# Nanobody side chains at the GrlR interface

The target is GrlR, a T3SS negative regulator from Hyphomicrobium.

Target sequence: MLEDGLYGLRFVATDGDEPGASGGLAVLRSGTVLGSDPLGAVFTGTYEYDDGRELNRVRLRLDVPPDGVLVNGYAAGPHGATLHIAGAFPRASVDSAAYLQVAGSPISVEIRYLGPLPN

Starting nanobody sequence: EVQLVESGGGVVQPGGSLRLSCAASGFISRVDIMSWVRQAPGKGPEWVSRILIGEGHTLYADSVKGRFTISRDNSKNTLYLQMNSLRPEDTALYYCAKENGYIKGGYEYSSQGTLVTVSS

Every structure and outcome here comes from comparing computer predictions, and none is measured.

## The CDR1 and CDR2 loops

Q: With the starting nanobody as the baseline, what does the edit R30I do?

A: Predicted binding is stronger. Binder R30 lies against target Y99 and P106, and isoleucine keeps both contacts while also reaching target T14. A nonpolar side chain probably suits these two rings better than a long, charged one. R30I joins the baseline.

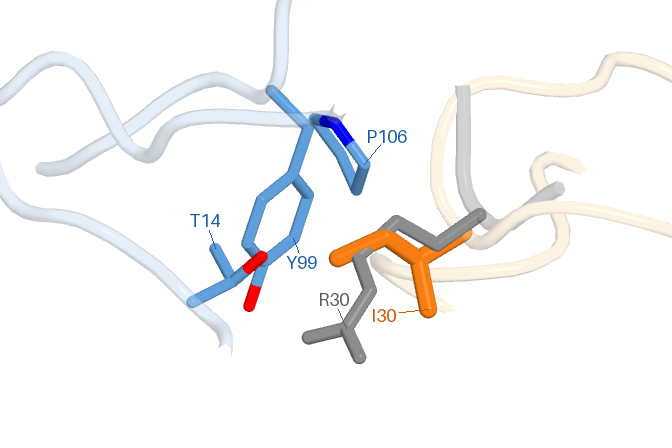
R30I beside target T14, Y99 and P106, with the old side chain gray, the new one orange and target residues blue. In every panel, a dashed line is a polar contact in that particular model; the text counts only contacts that most of the models share.

Q: How does E55I+L59N compare with the baseline?

A: It ranks far worse. In the baseline, binder E55 rests on target Y99, and binder L59 on target R53 and E54. With a charge removed at one site and a polar amide added at the other, the nanobody cannot be placed reliably. Neither edit can be blamed alone.

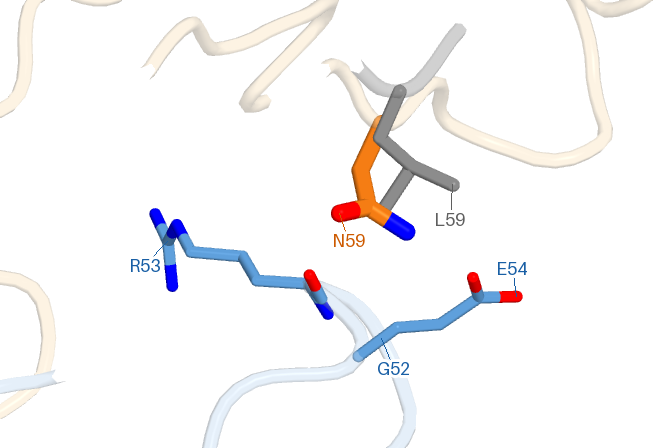
The L59N edit with target G52, R53 and E54.

Q: What happens with I30L?

A: Predicted binding is essentially unchanged. Leucine keeps target Y99 but loses T14 and P106, while binder E55 gains a hydrogen bond to the backbone of target Y99. These changes may offset each other. The baseline keeps I30.

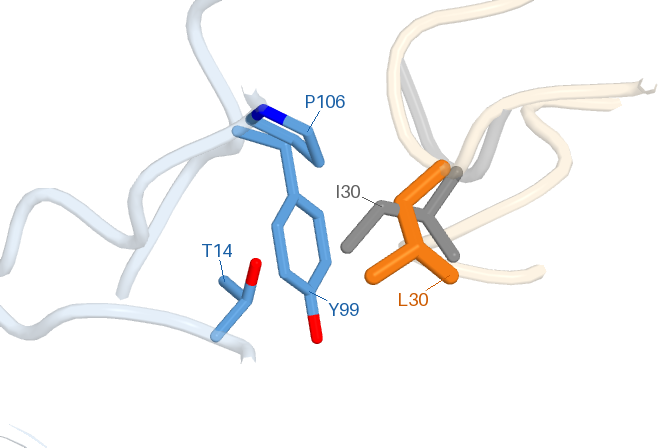
I30L beside target T14, Y99 and P106.

Q: How does I30V+V31W fare?

A: This design is predicted to bind more weakly. The shorter valine at position 30 loses target T14. At position 31, tryptophan keeps target Y99, Q101 and P106 but trades L100 for S105. The large ring may fit poorly along this strand, though its effect is not isolated.

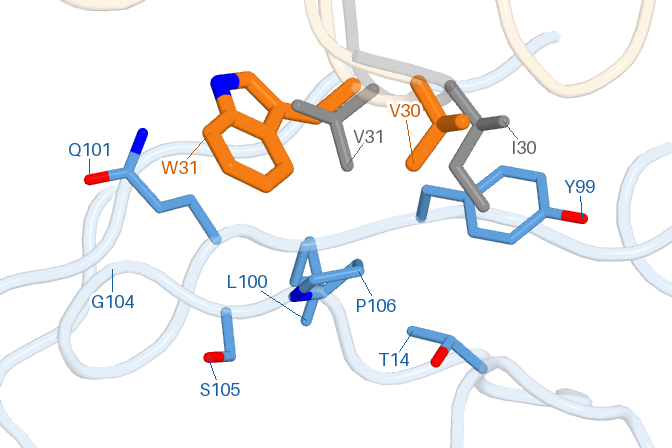
I30V+V31W among target T14, Y99, L100, Q101, S105 and P106.

Q: What is the effect of H57W?

A: Predicted binding is much weaker. Binder H57 sits against P90 in a target loop, and with tryptophan there the model finds no dependable arrangement. The site may lack room for a double ring.

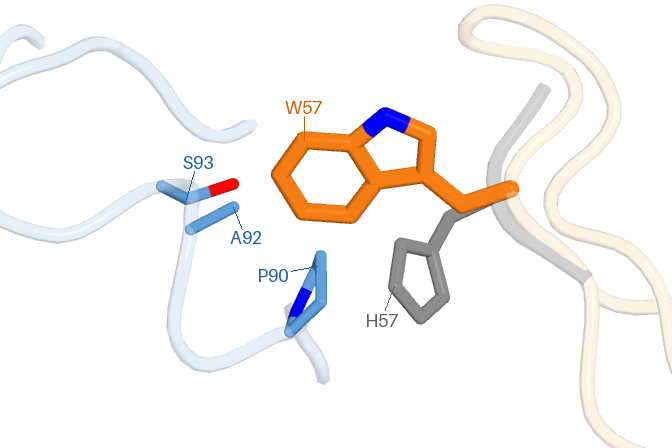
H57W laid onto the earlier design's pose, near target P90, A92 and S93.

Q: Where does I33F rank?

A: It ranks far below the baseline. Binder I33 only grazes target L55 and A88, yet phenylalanine leaves the whole placement uncertain. A light contact need not mean that there is space for a rigid ring.

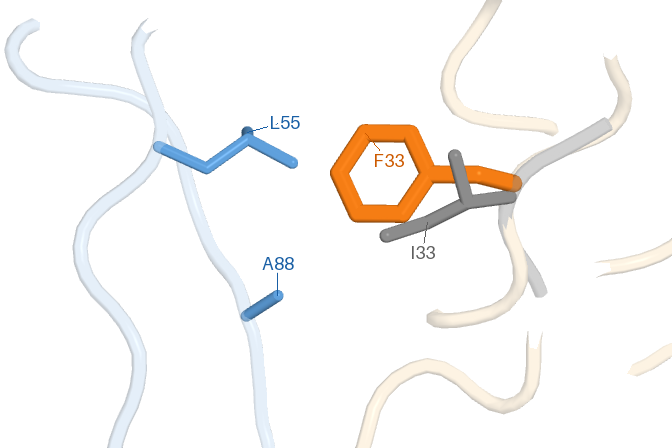
I33F overlaid on the earlier pose, with target L55 and A88.

Q: What does V31A+H57S do?

A: The pair is predicted to boost binding. Alanine keeps target Y99, L100 and Q101 while giving up P106, and serine only brushes target P90, where histidine made fuller contact. Elsewhere, binder Y102 gains contact with target I85 and recovers a hydrogen bond to the target H84 backbone, while binder Y107 loses its hydrogen bond to target R53. Smaller side chains may let the nanobody settle differently, but neither edit earns the credit alone. Both join R30I in the baseline.

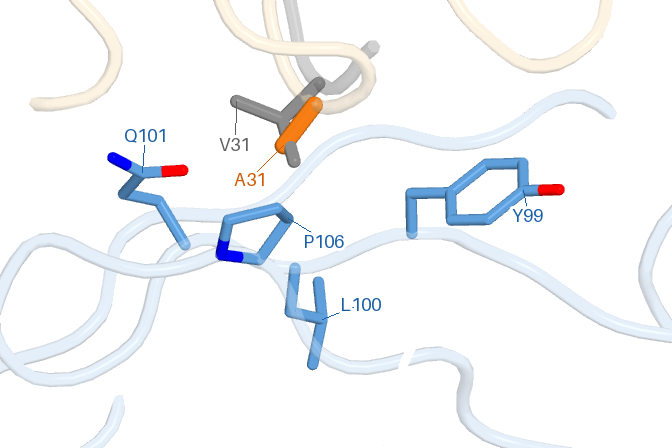
The V31A edit with target Y99, L100, Q101 and P106.

Q: How does G54V+S57Y compare?

A: Predicted binding is greatly reduced. Binder G54 lightly meets target Y99, as binder S57 does target P90, and enlarging both yields no trustworthy complex. Crowding or the loss of glycine's backbone freedom could be responsible.

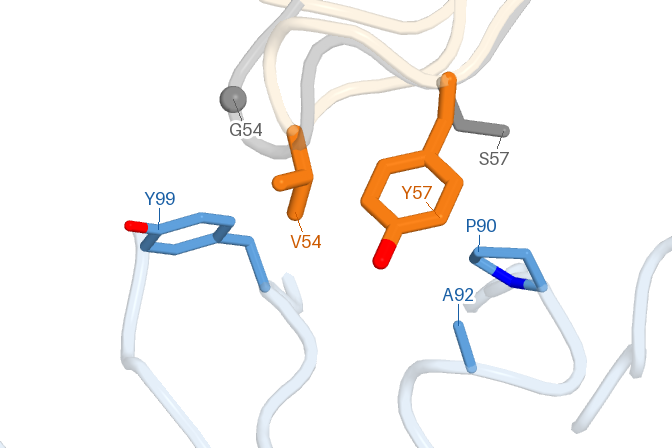
G54V+S57Y laid onto the earlier pose, near target P90, A92 and Y99.

## CDR3 and the base of CDR2

Q: What follows from Y102R?

A: Predicted binding is weaker. Binder Y102 lies along target H84, I85 and A86 and hydrogen bonds to the H84 backbone. Arginine retains only A86, and binder I30 also loses target T14. The flat ring and hydroxyl of tyrosine seem better matched to this strand than a flexible, charged chain.

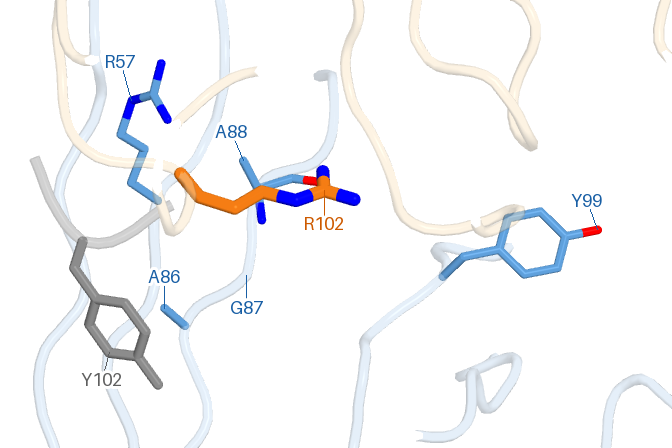
Y102R with the old binder laid onto the new pose, near target R57, A86, G87, A88 and Y99.

Q: What does R50E do?

A: It is predicted to diminish binding sharply. Binder R50 hydrogen bonds to the backbone of target R53 and leans on target L55, whereas the glutamate design has no reliable placement. Glutamate is shorter, oppositely charged and unable to donate a hydrogen bond to a backbone carbonyl, any of which may matter.

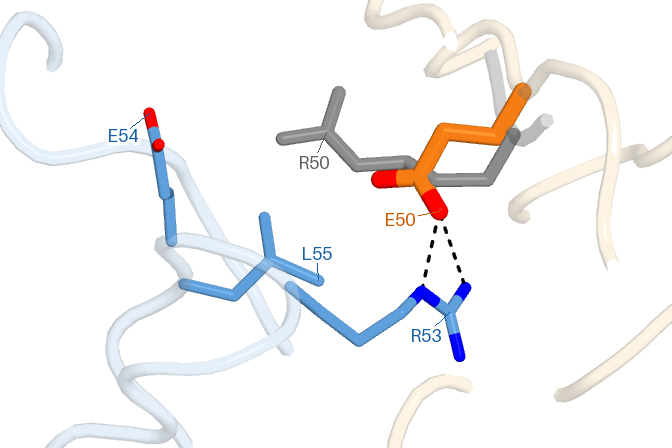
R50E beside target R53, E54 and L55.

Q: And R50F?

A: This design ranks far worse than the baseline. Phenylalanine contacts target R53 and L55 but cannot make arginine's backbone hydrogen bond. Binder Y107 regains its bond to target R53, yet neither that nor the ring's packing appears to replace what arginine supplies.

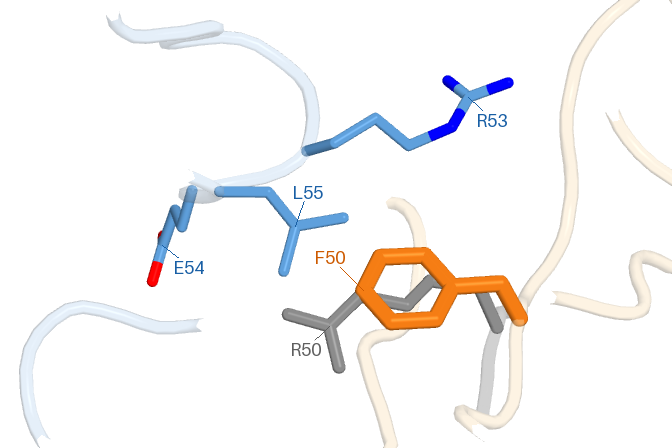
R50F beside target R53, E54 and L55.

## Around CDR1

Q: How does S29G+S57T fare?

A: It is predicted to bind much more weakly, and its modelled position is uncertain. Glycine removes the hydroxyl of binder S29, a residue that hydrogen bonds to target Q101, while threonine adds a branch near target P90. The lost hydroxyl is a plausible cause, but the two effects cannot be separated.

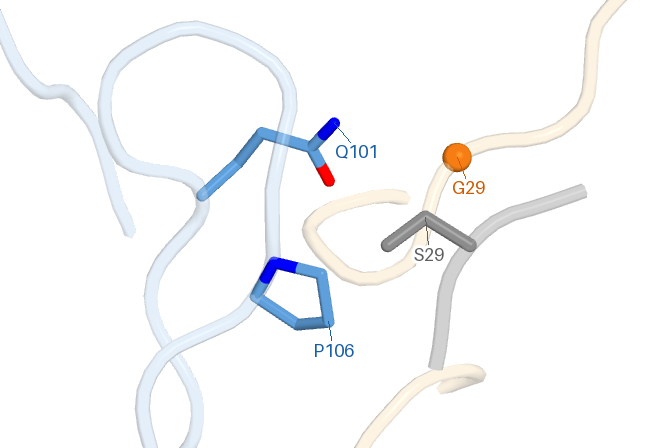
The S29G edit with target Q101 and P106.

Q: What does I30V do on its own?

A: Predicted binding stays about the same. Valine holds target Y99 and P106 and loses T14, suggesting that the T14 contact contributes little here. This also points to tryptophan as the likelier problem in I30V+V31W, although that design had a different baseline. I30 stays.

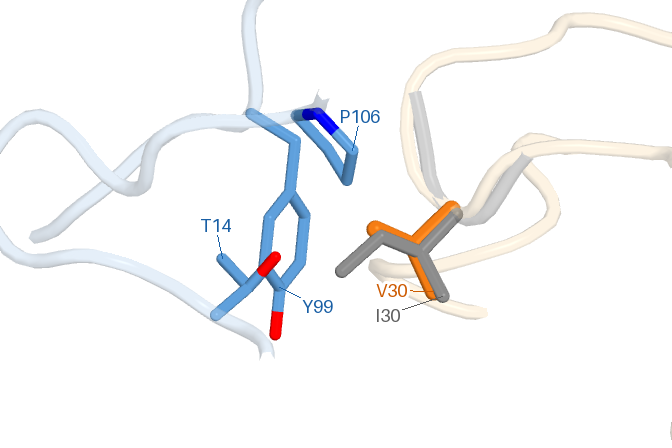
I30V beside target T14, Y99 and P106.

Q: What does I30L do now that the baseline carries A31 and S57?

A: The design is predicted to bind more tightly. Leucine meets target T14, Y99 and P106 just as isoleucine does, so the contacts alone do not explain the gain. Earlier, leucine reached only Y99 and made no clear difference, which suggests that its fit depends on the other edits. L30 enters the baseline.

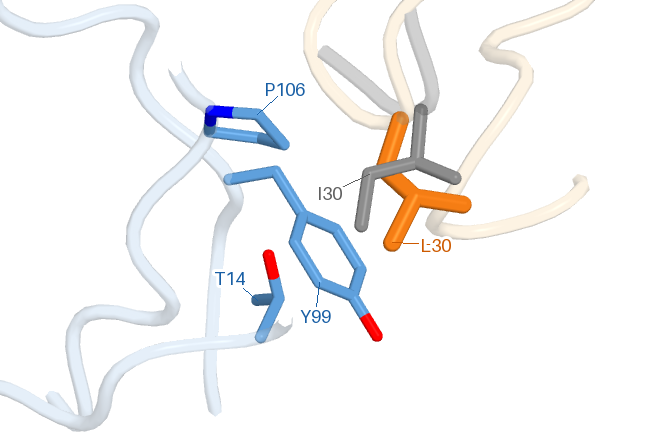
I30L with target T14, Y99 and P106.

Q: Where does I33Y rank?

A: It ranks far worse. Binder I33 makes only glancing contact with target L55, R57 and A88, and tyrosine gives no credible docking. Together with I33F, this suggests that an aromatic ring is too bulky here, with or without a hydroxyl.

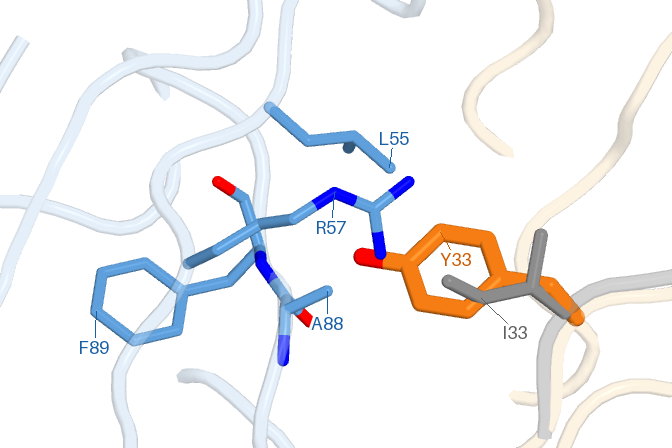
I33Y overlaid on the earlier pose, with target L55, R57, A88 and F89.

## Binder position 50 and the binding loops

Q: What is the effect of R50W?

A: Predicted binding is reduced. Tryptophan keeps a hydrogen bond to the target R53 backbone and lies against target R53, L55 and P90, while binder I33 settles onto target A88. However, binder L52 loses target L55, and binder E55 loses its hydrogen bond to the target Y99 backbone. The ring may make its contacts at the expense of other residues.

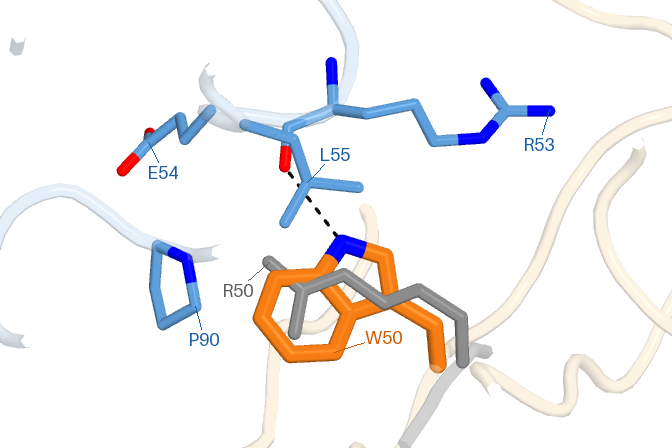
R50W among target R53, E54, L55 and P90.

Q: What happens with S29L?

A: Predicted binding is far weaker. Leucine touches target Q101 and P106 but gives up serine's hydrogen bond to Q101. A small polar partner appears to suit that glutamine much better than added nonpolar surface.

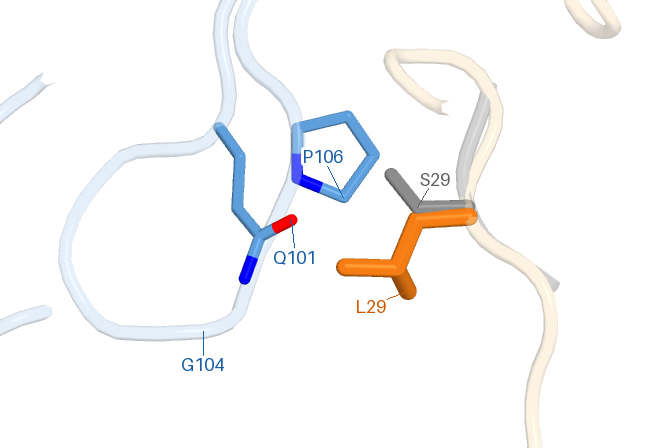
S29L near target Q101, G104 and P106.

Q: How does Y107R compare?

A: It ranks worse. Binder Y107 only skims target R53, and arginine finds no lasting target contact. Binder E99 loses its salt bridge to target R53, binder K104 loses target D50, and binder Y102 loses its bond to the target H84 backbone while gaining contact with target R59. Tyrosine may help support CDR3, or an extra positive charge may be unwelcome near the target's arginines.

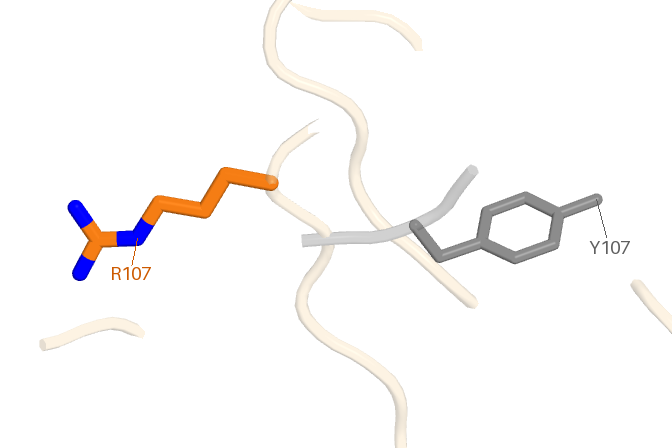
Y107R with the old binder laid onto the new pose and no target residue close enough to draw.

Q: What does R50S+G101L do?

A: The pair is predicted to diminish binding. Serine loses arginine's backbone hydrogen bond and its contact with target L55, keeping only a faint touch on target R53. Leucine rests on target A86, where glycine lightly met target R59 and A86. Binder L59 shifts from target R53 and E54 to L55, and binder Y102 gains packing against target H84. Losing arginine is a likely cost, given the other edits at position 50, but the effect of G101L alone is unknown.

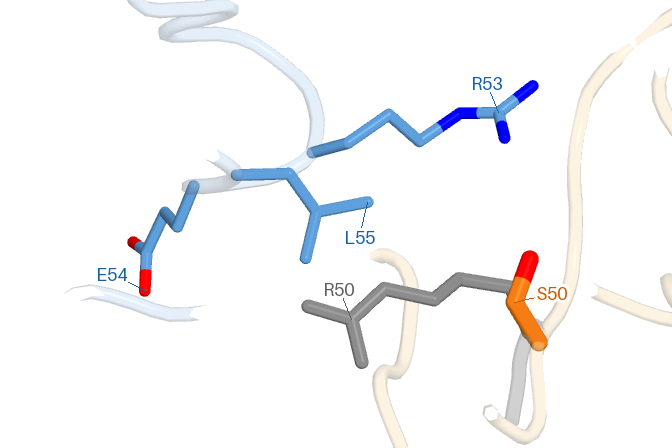
The R50S edit with target R53, E54 and L55.

## The whole interface

The best design carries R30L+V31A+H57S relative to the start. It ranks far better than the starting nanobody, and its interface is predicted with confidence.

Final sequence: EVQLVESGGGVVQPGGSLRLSCAASGFISLADIMSWVRQAPGKGPEWVSRILIGEGSTLYADSVKGRFTISRDNSKNTLYLQMNSLRPEDTALYYCAKENGYIKGGYEYSSQGTLVTVSS

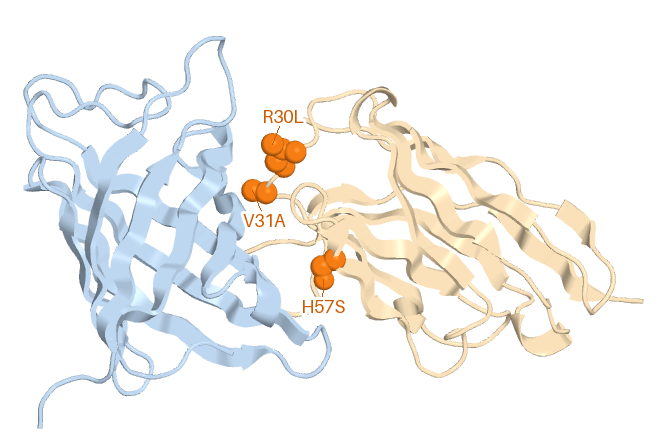
The final complex, with the target pale blue, the binder pale orange and the side chains changed by R30L+V31A+H57S as orange spheres.

Along the target surface formed by Y99, L100, Q101 and P106, the predictions favor a hydrogen-bonding serine at binder position 29 and an aliphatic side chain at 30. Leucine does best there when combined with the small residues A31 and S57, which are favored as a pair. In the final design, binder S57 and L52 rest on target P90, and binder E55 hydrogen bonds to the target Y99 backbone.

Around target R53, E54 and L55, the predictions favor arginine at binder position 50, which combines a backbone hydrogen bond with packing, alongside binder W47 and L59. In CDR3, the best design keeps the acidic E99 paired with target R53 and R57, K104 against target D50, and Y102 lying on target I85 and A86 with hydrogen bonds to target H84 and R59.

The predictions disfavor aromatic rings at binder position 33, tryptophan at 57, leucine at 29, arginine at 102 or 107, and every tested replacement of R50. Added bulk at 31 or 54 is also suspect, though that evidence comes only from paired edits. Overall, they favor compact nonpolar contacts with the existing hydrogen bonds preserved over larger side chains that touch more of the target.